The starting design was a helical minibinder of 75 residues, set against a polymerase beta nucleotidyltransferase domain-containing protein from Clostridia.

Target sequence: MKRGGKIIKDDITFALRRYFAKKENVPFAYLFGSYAREKQKESSDIDIAVYLSGTPQDEFFKCKLEFKTELEEIFKKPVDVVIMNSAPPLLNHEIFKDGVLIKNADPSLLSDFRRKNFYFYLDQMYIINTYLKSTKEKIREKLR

Starting binder: MDKEEKIFSLIGEAAKIAKNPSEFFKLSDKLLDAVFNGDLSKLDEALDKRLEELGYGYIKDRIKRLKKGVKKLVE

Structure prediction before any mutation:
């Protein structure tokens, strides 16, 4: 039985590349989270992010569940699947920063999505920071 | 960490869970209601609905930590 570490990461990445090579509706995908950073514990989930092409949005949940179920059968460990198309910009930013690219069948699509996500990320950070500034005084008054 | 800093930290965690600014504002308001008025039910309901929408996945631990952090501030 193999445990966490560098060898297990390479085995996971190899298996993921083989799995997604056959998924025509997945132009790109990432391994992320603790396994990508090699900080996993025995109880850690395997975190996977996929982008879907040619799939209606109302089928995203079904696709997510199918990937999760099939990959859990392969790895015999809990697997989390994120559909990047509808994921929060902050999460996608984290994935691009720390994740391991396991499939890239459409480099132009990936580049366009990264660029769009970065602008959404910046807009969201501005809105969040503006909210925090305006809310700080209200919180201080209520804590009085 | 004082209570003000804990509240801002928890709002920051809510931002990582929200899909867009509108959801972030709603989560933040429910979080503040829970902290200052002791009404955890609306926050818990919103977080449980979010977990169901996304399925059990990467945000499960984030939601658990947010619930725990708010509960500590209420108690």
């Amino acid at each position: 039985m193999k445990r966490g570490g560098k060898i297990i990461k390479d085995d996971i990445t190899f298996a993921l590349r083989r799995y997604f090579a056959k998924k025509e509706n997945v132009p790109f995908a990432y391994l992320f989270g603790s396994y990508a950073r090699e900080k996993q514990k025995e109880s850690s989930d395997i975190d996977i992010a996929v982008y879907l092409s040619g799939t209606p949005q109302d089928e995203f949940f079904k696709c997510k569940l199918e990937f999760k179920t099939e990959l859990e059968e392969i790895f015999k460990k809990p697997v989390d699947v994120v559909i990047m198309n509808s994921a929060p910009p902050l999460l996608n930013h984290e994935i691009f920063k720390d994740g391991v690219l396991i499939k890239n069948a459409d480099p132009s699509l990936l580049s366009d999505f990264r660029r769009k996500n970065f602008y959404f990320y910046l807009d969201q950070m501005y809105i969040i920071n503006t909210y925090l500034k305006s809310t700080k005084e209200k919180i201080r008054e209520k804590l009085r | 960490m004082d209570k003000e800093e804990k509240i801002f930290s928890l709002i920051g965690e809510a931002a990582k869970i929200a899909k867009n600014p509108s959801e972030f504002f709603k989560l933040s308001d429910k979080l503040l209601d829970a902290v200052f008025n002791g009404d955890l039910s609306k926050l818990d309901e919103a977080l449980d609905k979010r977990l169901e929408e996304l399925g059990y996945g990467y945000i499960k631990d984030r939601i658990k930590r947010l619930k725990k952090g708010v509960k500590k501030l209420v108690e």

The binder's first two helices lay along a helical stretch near the target's C terminus. Binder residues Ile7, Phe8, Phe24, Phe25 and Phe36 covered a largely nonpolar strip running from the target's Ile127 to Leu143, while binder Glu4 paired with target Arg140. At a second patch, Tyr58 in the binder's fourth helix met the target's Phe32, Asp80 and Leu91.

All structures and binding changes here were computed from predicted interfaces, and none was measured. Each variant was made from the parent, the best design at that point. Residues numbered above 75 always belong to the target.

Swapping lysine 3 to valine and isoleucine 11 to tryptophan was predicted to destabilize the complex. Val3 still met Leu143, and Trp11 reached Ile139 as well as Leu132, but the binder's Phe8 lost Leu132. The large indole may have crowded its neighbor, though neither swap was tested alone.

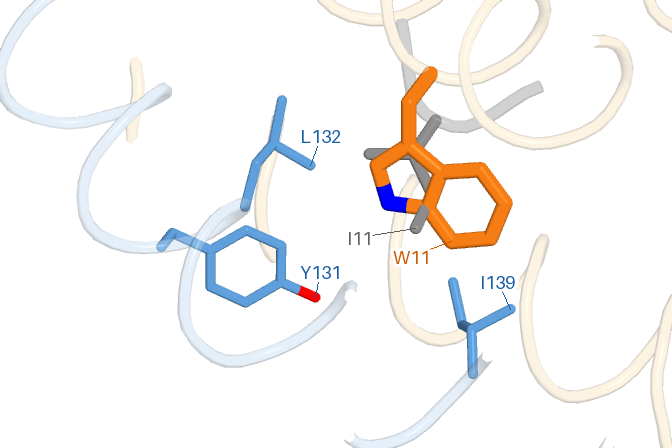
Isoleucine 11 to tryptophan, with the old side chain in gray, the new one in orange, and target Tyr131, Leu132 and Ile139 in blue. In every panel, a dashed line is a polar contact in that particular model; the text goes by what most predictions agree on, which may be fewer bonds.

A variant combining glutamate 4 to aspartate, isoleucine 7 to threonine, phenylalanine 36 to methionine and tyrosine 58 to lysine was predicted to destabilize the complex severely. It could not be placed reliably on the target. The swaps shortened the partner of Arg140 and altered nonpolar side chains at both patches, so the damage may have been cumulative.

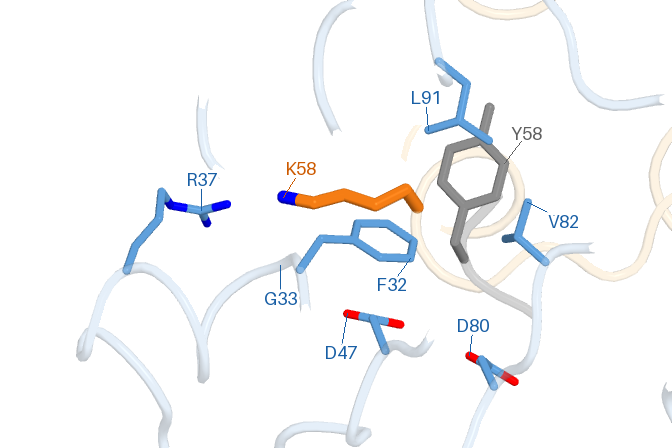
Tyrosine 58 to lysine, near target Phe32, Arg37, Asp80 and Leu91.

Changing lysine 3 to valine, lysine 19 to phenylalanine, phenylalanine 24 to glutamate and phenylalanine 36 to glutamine also brought a large predicted destabilization. No dependable binding arrangement emerged. Phe24 had rested on Ile128 and Tyr131, and Phe36 on Ile139, Lys142 and Leu143; polar replacements plausibly suited those surfaces poorly.

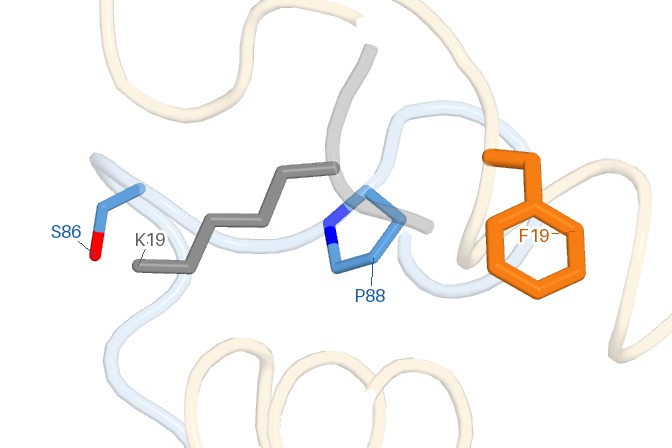
Lysine 19 to phenylalanine beside target Ser86 and Pro88, with the variant overlaid on the earlier design's pose.

Lysine 3 to valine with serine 28 to tyrosine was predicted to destabilize the complex. Tyr28 traded the serine's hydrogen bond to Tyr131 for one to Thr135 and lay against Tyr131 and Leu132. Meanwhile Val3 only grazed Leu143, binder Phe24 lost Tyr131, and binder Ile7 lost Ile139, suggesting that the new contacts came at the expense of established packing.

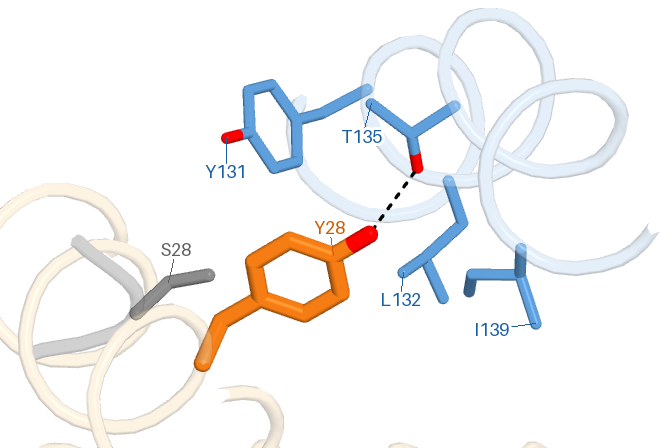
Serine 28 to tyrosine, among target Tyr131, Leu132, Thr135 and Ile139.

The single swap of lysine 16 to histidine was predicted to stabilize the complex. The lysine had only brushed Leu90, whereas the histidine settled against it. A compact, flat ring probably offered the leucine a better surface than a mobile charged chain did. This variant became the parent.

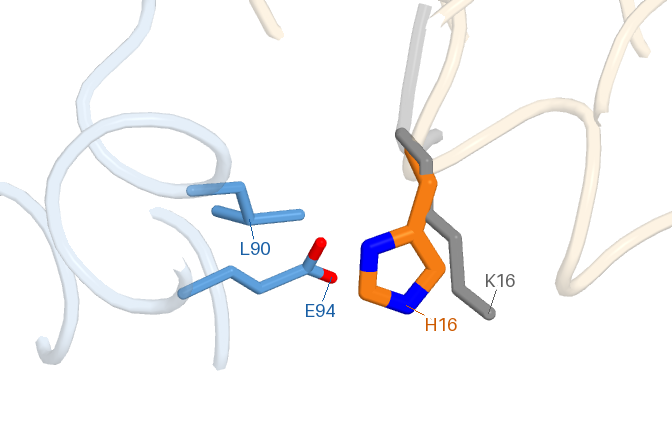
Lysine 16 to histidine, beside target Leu90 and Glu94.

Together, alanine 18 to isoleucine and glycine 57 to arginine were predicted to destabilize the complex. Ile18 made only glancing contacts around Pro88. Arg57 kept the backbone hydrogen bond to Asp80 and added a salt bridge to target Asp45, while binder Ser28 lost its hydrogen bond to Tyr131. These mostly favorable-looking changes did not explain the result.

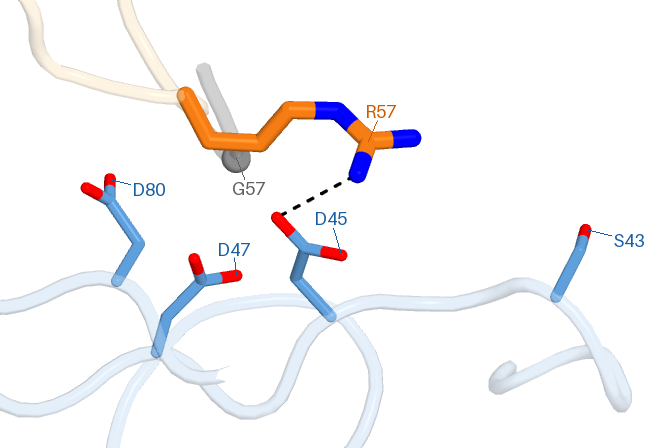
Glycine 57 to arginine, near target Asp45, Asp47 and Asp80.

Alanine 15 to lysine stabilized the predicted complex and was carried forward. Alanine had reached only Ile128; lysine also lay against Leu90 and Met125. Although charged at its tip, lysine has a long hydrocarbon stem, which probably covered nonpolar surface beyond the reach of a methyl group.

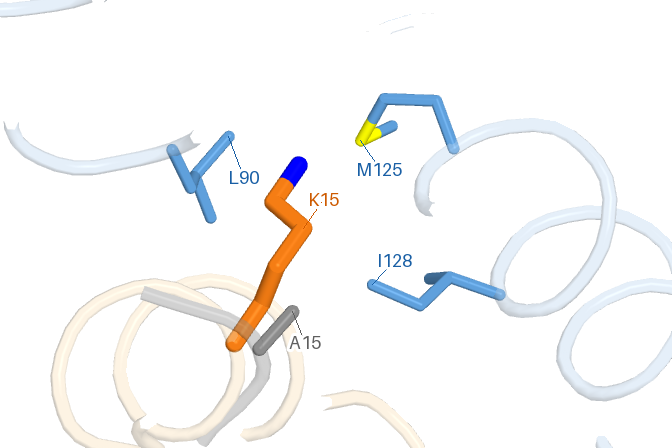
Alanine 15 to lysine, with target Leu90, Met125 and Ile128.

Glycine 55 to serine left predicted stability about the same and was not kept. This loop position went from having no persistent partner to forming a hydrogen bond with target Lys64. Such a bond may do little more than repay the cost of displacing water.

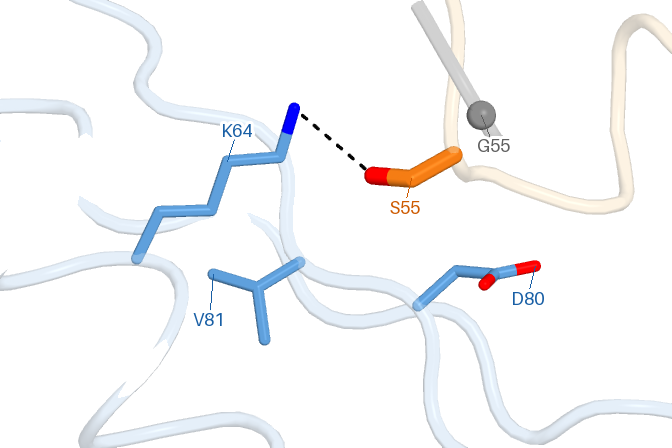
Glycine 55 to serine, near target Lys64, Asp80 and Val81.

Phenylalanine 24 to aspartate with phenylalanine 36 to valine was predicted to destabilize the complex greatly. The variant had no trustworthy placement. In the parent, Phe24 nestled among Ile128, Tyr131 and Leu132, where a small carboxylate would likely leave a gap and bury an unpaired charge. Losing the ring that met Lys142 and Leu143 might also have contributed.

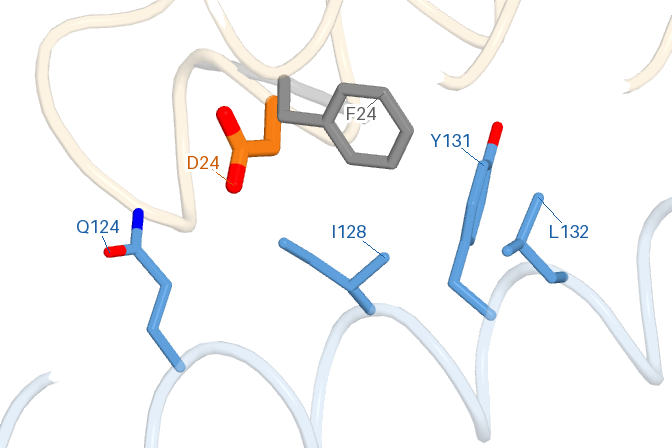
Phenylalanine 24 to aspartate, facing target Ile128, Tyr131 and Leu132.

Strong destabilization was likewise predicted for phenylalanine 24 to arginine with phenylalanine 36 to tyrosine. The binding mode was again uncertain. Since tyrosine preserved an aromatic ring at position 36, suspicion fell on position 24, whose nonpolar surroundings seemed to suit neither sign of charge.

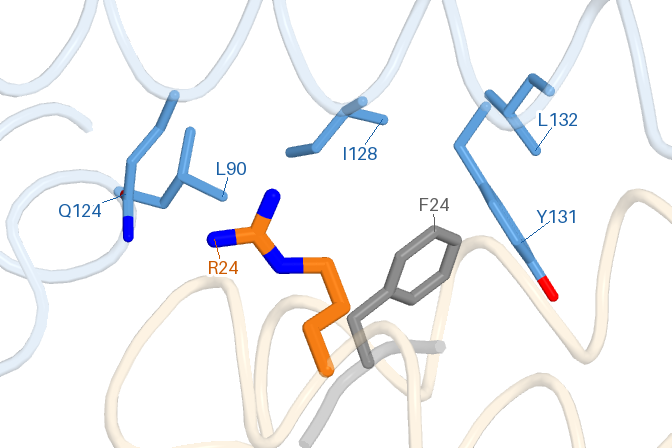
Phenylalanine 24 to arginine, with target Gln124, Ile128, Tyr131 and Leu132.

Phenylalanine 24 to proline, made alone, was predicted to destabilize the complex sharply. One change at this position was thus enough to leave the binder without a reliable fit. Proline removed the ring that had spanned Ile128, Tyr131 and Leu132 and, lacking a backbone amide hydrogen, may also have distorted the second helix.

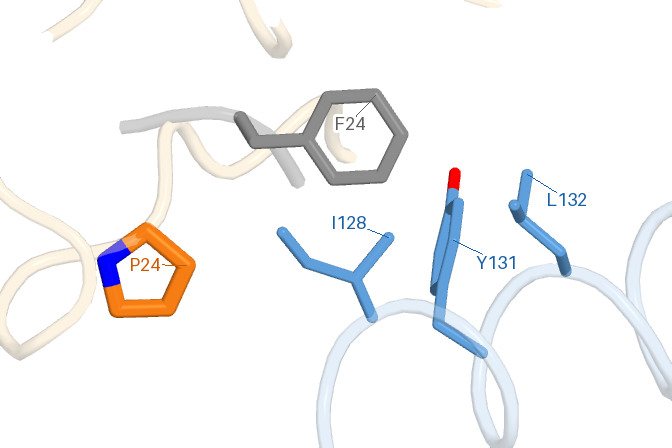
Phenylalanine 24 to proline by target Ile128, Tyr131 and Leu132, with the variant overlaid on the earlier design's pose.

Glutamate 4 to methionine made little difference to predicted stability, so the parent stood. Methionine gave up the salt bridge to Arg140 but stayed against that residue and spread over Lys136, Ile139 and Leu143. Broader packing apparently balanced the lost charge pair.

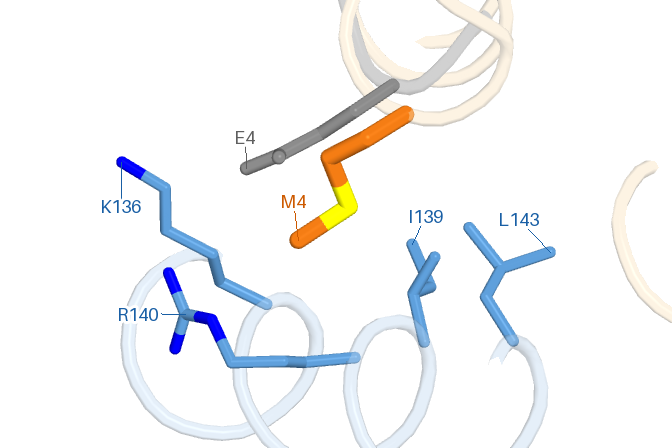
Glutamate 4 to methionine, among target Lys136, Ile139, Arg140 and Leu143.

A variant joining phenylalanine 8 to methionine, phenylalanine 25 to methionine, leucine 54 to glutamine and glycine 57 to serine was predicted to stabilize the complex. Met8 kept Leu132 and Lys136 and also reached Ile139, while Ser57 added a hydrogen bond to target Asp45. Met25 held Tyr131 but released Ile127, and Gln54 had no lasting partner. A flexible nonpolar chain on the strip and a hydroxyl beside an acid may both have helped, but neither was isolated. All four swaps entered the parent.

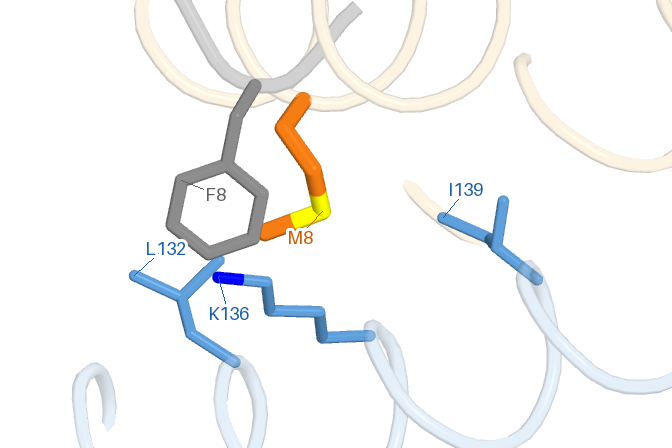
Phenylalanine 8 to methionine, against target Leu132, Lys136 and Ile139.

Methionine 25 to arginine, aspartate 29 to leucine, phenylalanine 36 to tyrosine and serine 57 to phenylalanine were jointly predicted to destabilize the complex. Arg25 still lay on Tyr131, but Leu29 could not replace the aspartate's hydrogen bond to it, and Tyr36 retained only Lys142. Phe57 lost the bonds to target Asp45 and Asp80, as might be expected of a bulky nonpolar ring at an acidic site.

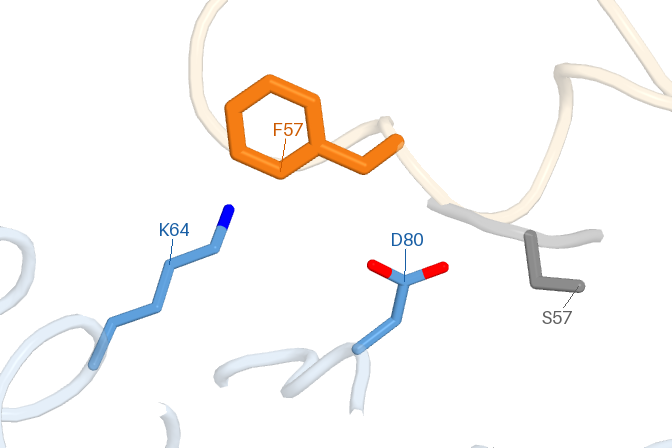
Serine 57 to phenylalanine near target Lys64 and Asp80, with the old binder overlaid on the new pose.

For glutamate 4 to tryptophan with isoleucine 7 to phenylalanine, the predicted destabilization was large. Both rings found the target, with Phe7 adding Leu143, but the Arg140 salt bridge vanished and binder Met8 came away from Leu132 and Lys136. Methionine at position 4 had shed that bridge without penalty, so crowding by the two rings seemed the likelier cause.

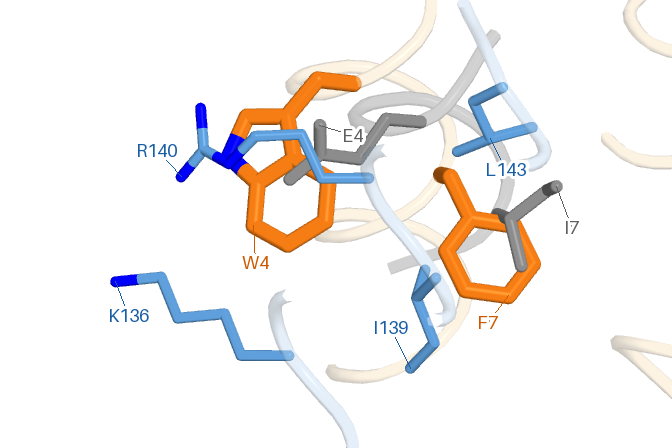
Glutamate 4 to tryptophan and isoleucine 7 to phenylalanine, with target Lys136, Ile139, Arg140 and Leu143.

On its own, phenylalanine 36 to valine was predicted to be roughly neutral, and it was not adopted. Valine kept Lys142 but lost Ile139 and Leu143. Perhaps in compensation, binder Ile7 picked up Leu143 and binder Asp29 paired with Lys138. This tolerance pointed to Asp24 as the main liability in the earlier variant carrying Val36.

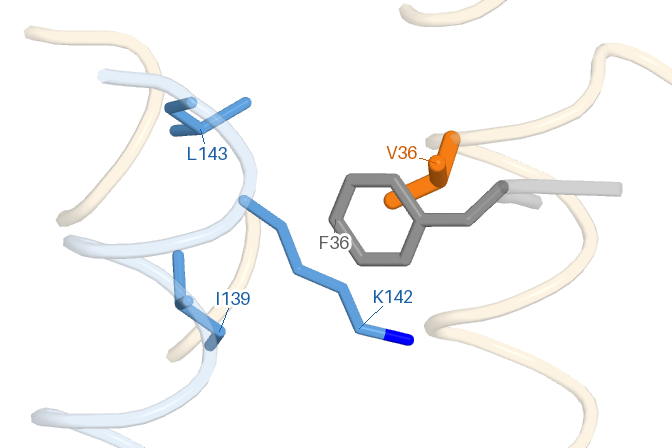
Phenylalanine 36 to valine, beside target Ile139, Lys142 and Leu143.

Aspartate 29 to glutamate with tyrosine 58 to aspartate was predicted to stabilize the complex, and both swaps were kept. Longer by one methylene, Glu29 maintained the hydrogen bond to Tyr131 while forming a salt bridge with Lys138. Asp58 exchanged the tyrosine's contacts with Leu91 and Glu94 for a salt bridge to target Arg37. Nearby, binder Gln54 gained hydrogen bonds to target Lys64 and the Val81 backbone. Better charge matching was a plausible reason, though each swap's share was unknown.

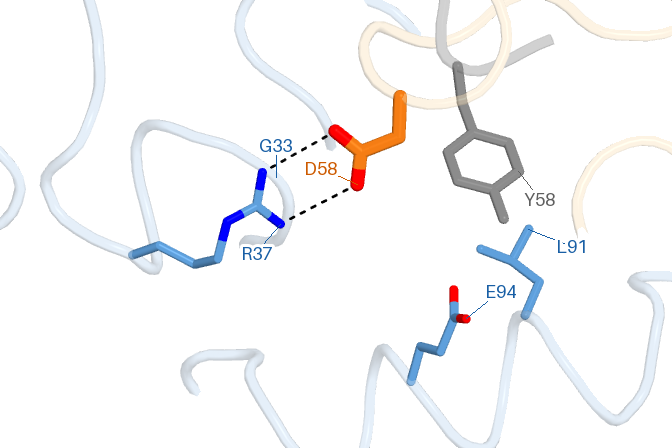
Tyrosine 58 to aspartate, near target Arg37, Leu91 and Glu94.

Combining lysine 3 to valine, glutamate 4 to tyrosine, phenylalanine 36 to tryptophan and lysine 60 to arginine was predicted to destabilize the complex severely. Val3 kept Leu143 and Trp36 added Ile139, but Tyr4 reduced the Arg140 salt bridge to a hydrogen bond. Despite retaining a positive charge, Arg60 lost the lysine's bridges to target Asp45 and Asp80, and binder Gln54 lost its hydrogen bonds. The polar losses probably outweighed any added packing.

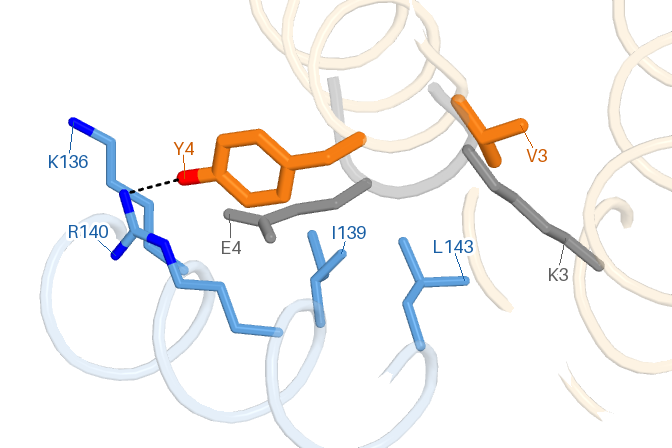
Glutamate 4 to tyrosine and lysine 3 to valine, with target Ile139, Arg140 and Leu143.

Glycine 55 to serine, repeated in the newer parent, again left predicted stability essentially unchanged and was not retained. Both residues merely skimmed Asp80, so the hydroxyl appeared to add nothing useful.

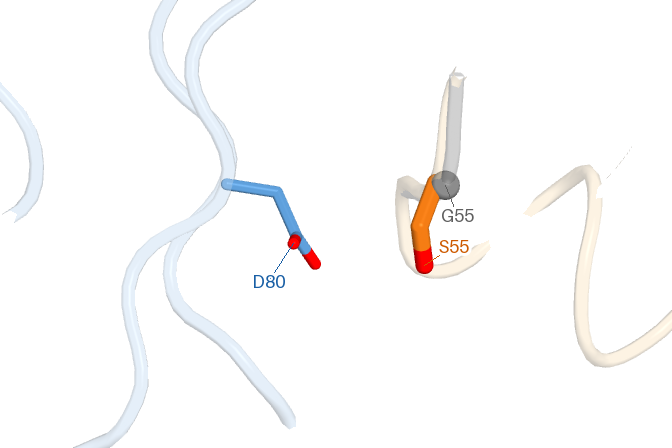
Glycine 55 to serine, beside target Asp80.

The best design overall carried phenylalanine 8 to methionine, alanine 15 to lysine, lysine 16 to histidine, phenylalanine 25 to methionine, aspartate 29 to glutamate, leucine 54 to glutamine, glycine 57 to serine and tyrosine 58 to aspartate. Its interface was modelled with confidence, and its complex was predicted to be far more stable than the starting one.

Final binder: MDKEEKIMSLIGEAKHIAKNPSEFMKLSEKLLDAVFNGDLSKLDEALDKRLEEQGYSDIKDRIKRLKKGVKKLVE

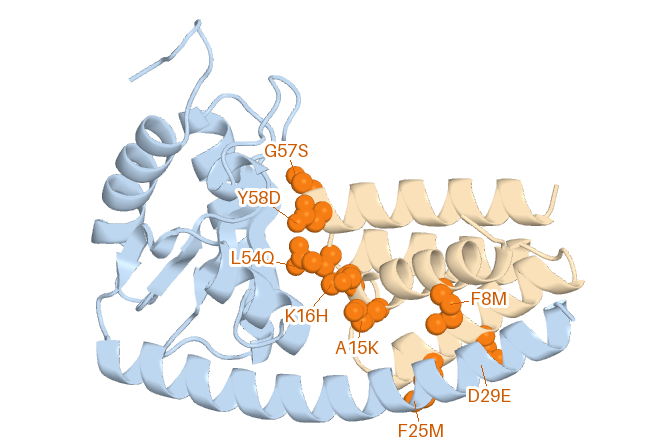
The whole final complex, with the target in pale blue, the binder in pale orange, and side chains that differ from the start as orange spheres.

Against this target, the predictions favored close-fitting nonpolar cover for the helical strip. The clearest requirement was binder Phe24 against Ile128, Tyr131 and Leu132, accompanied by medium-sized hydrophobic side chains at positions 7, 8 and 11. Lysine's long stem at 15 and histidine's ring at 16 each helped, apparently by extending that cover to Leu90. Around this core, the favored design matched polar groups, binder to target: Glu4 to Arg140, Glu29 to Lys138, Gln54 to Lys64, Ser57 to Asp47, Asp58 to Arg37, and Lys60 to Asp45 and Asp80. Methionine at 4, valine at 36 and serine at 55 were tolerated without gain.

The predictions argued most strongly against charge or proline at position 24. Less directly, because those swaps came in groups, they discouraged aromatic rings at 4, 7, 11 and 28, bulky residues at 57, and replacement of Lys60.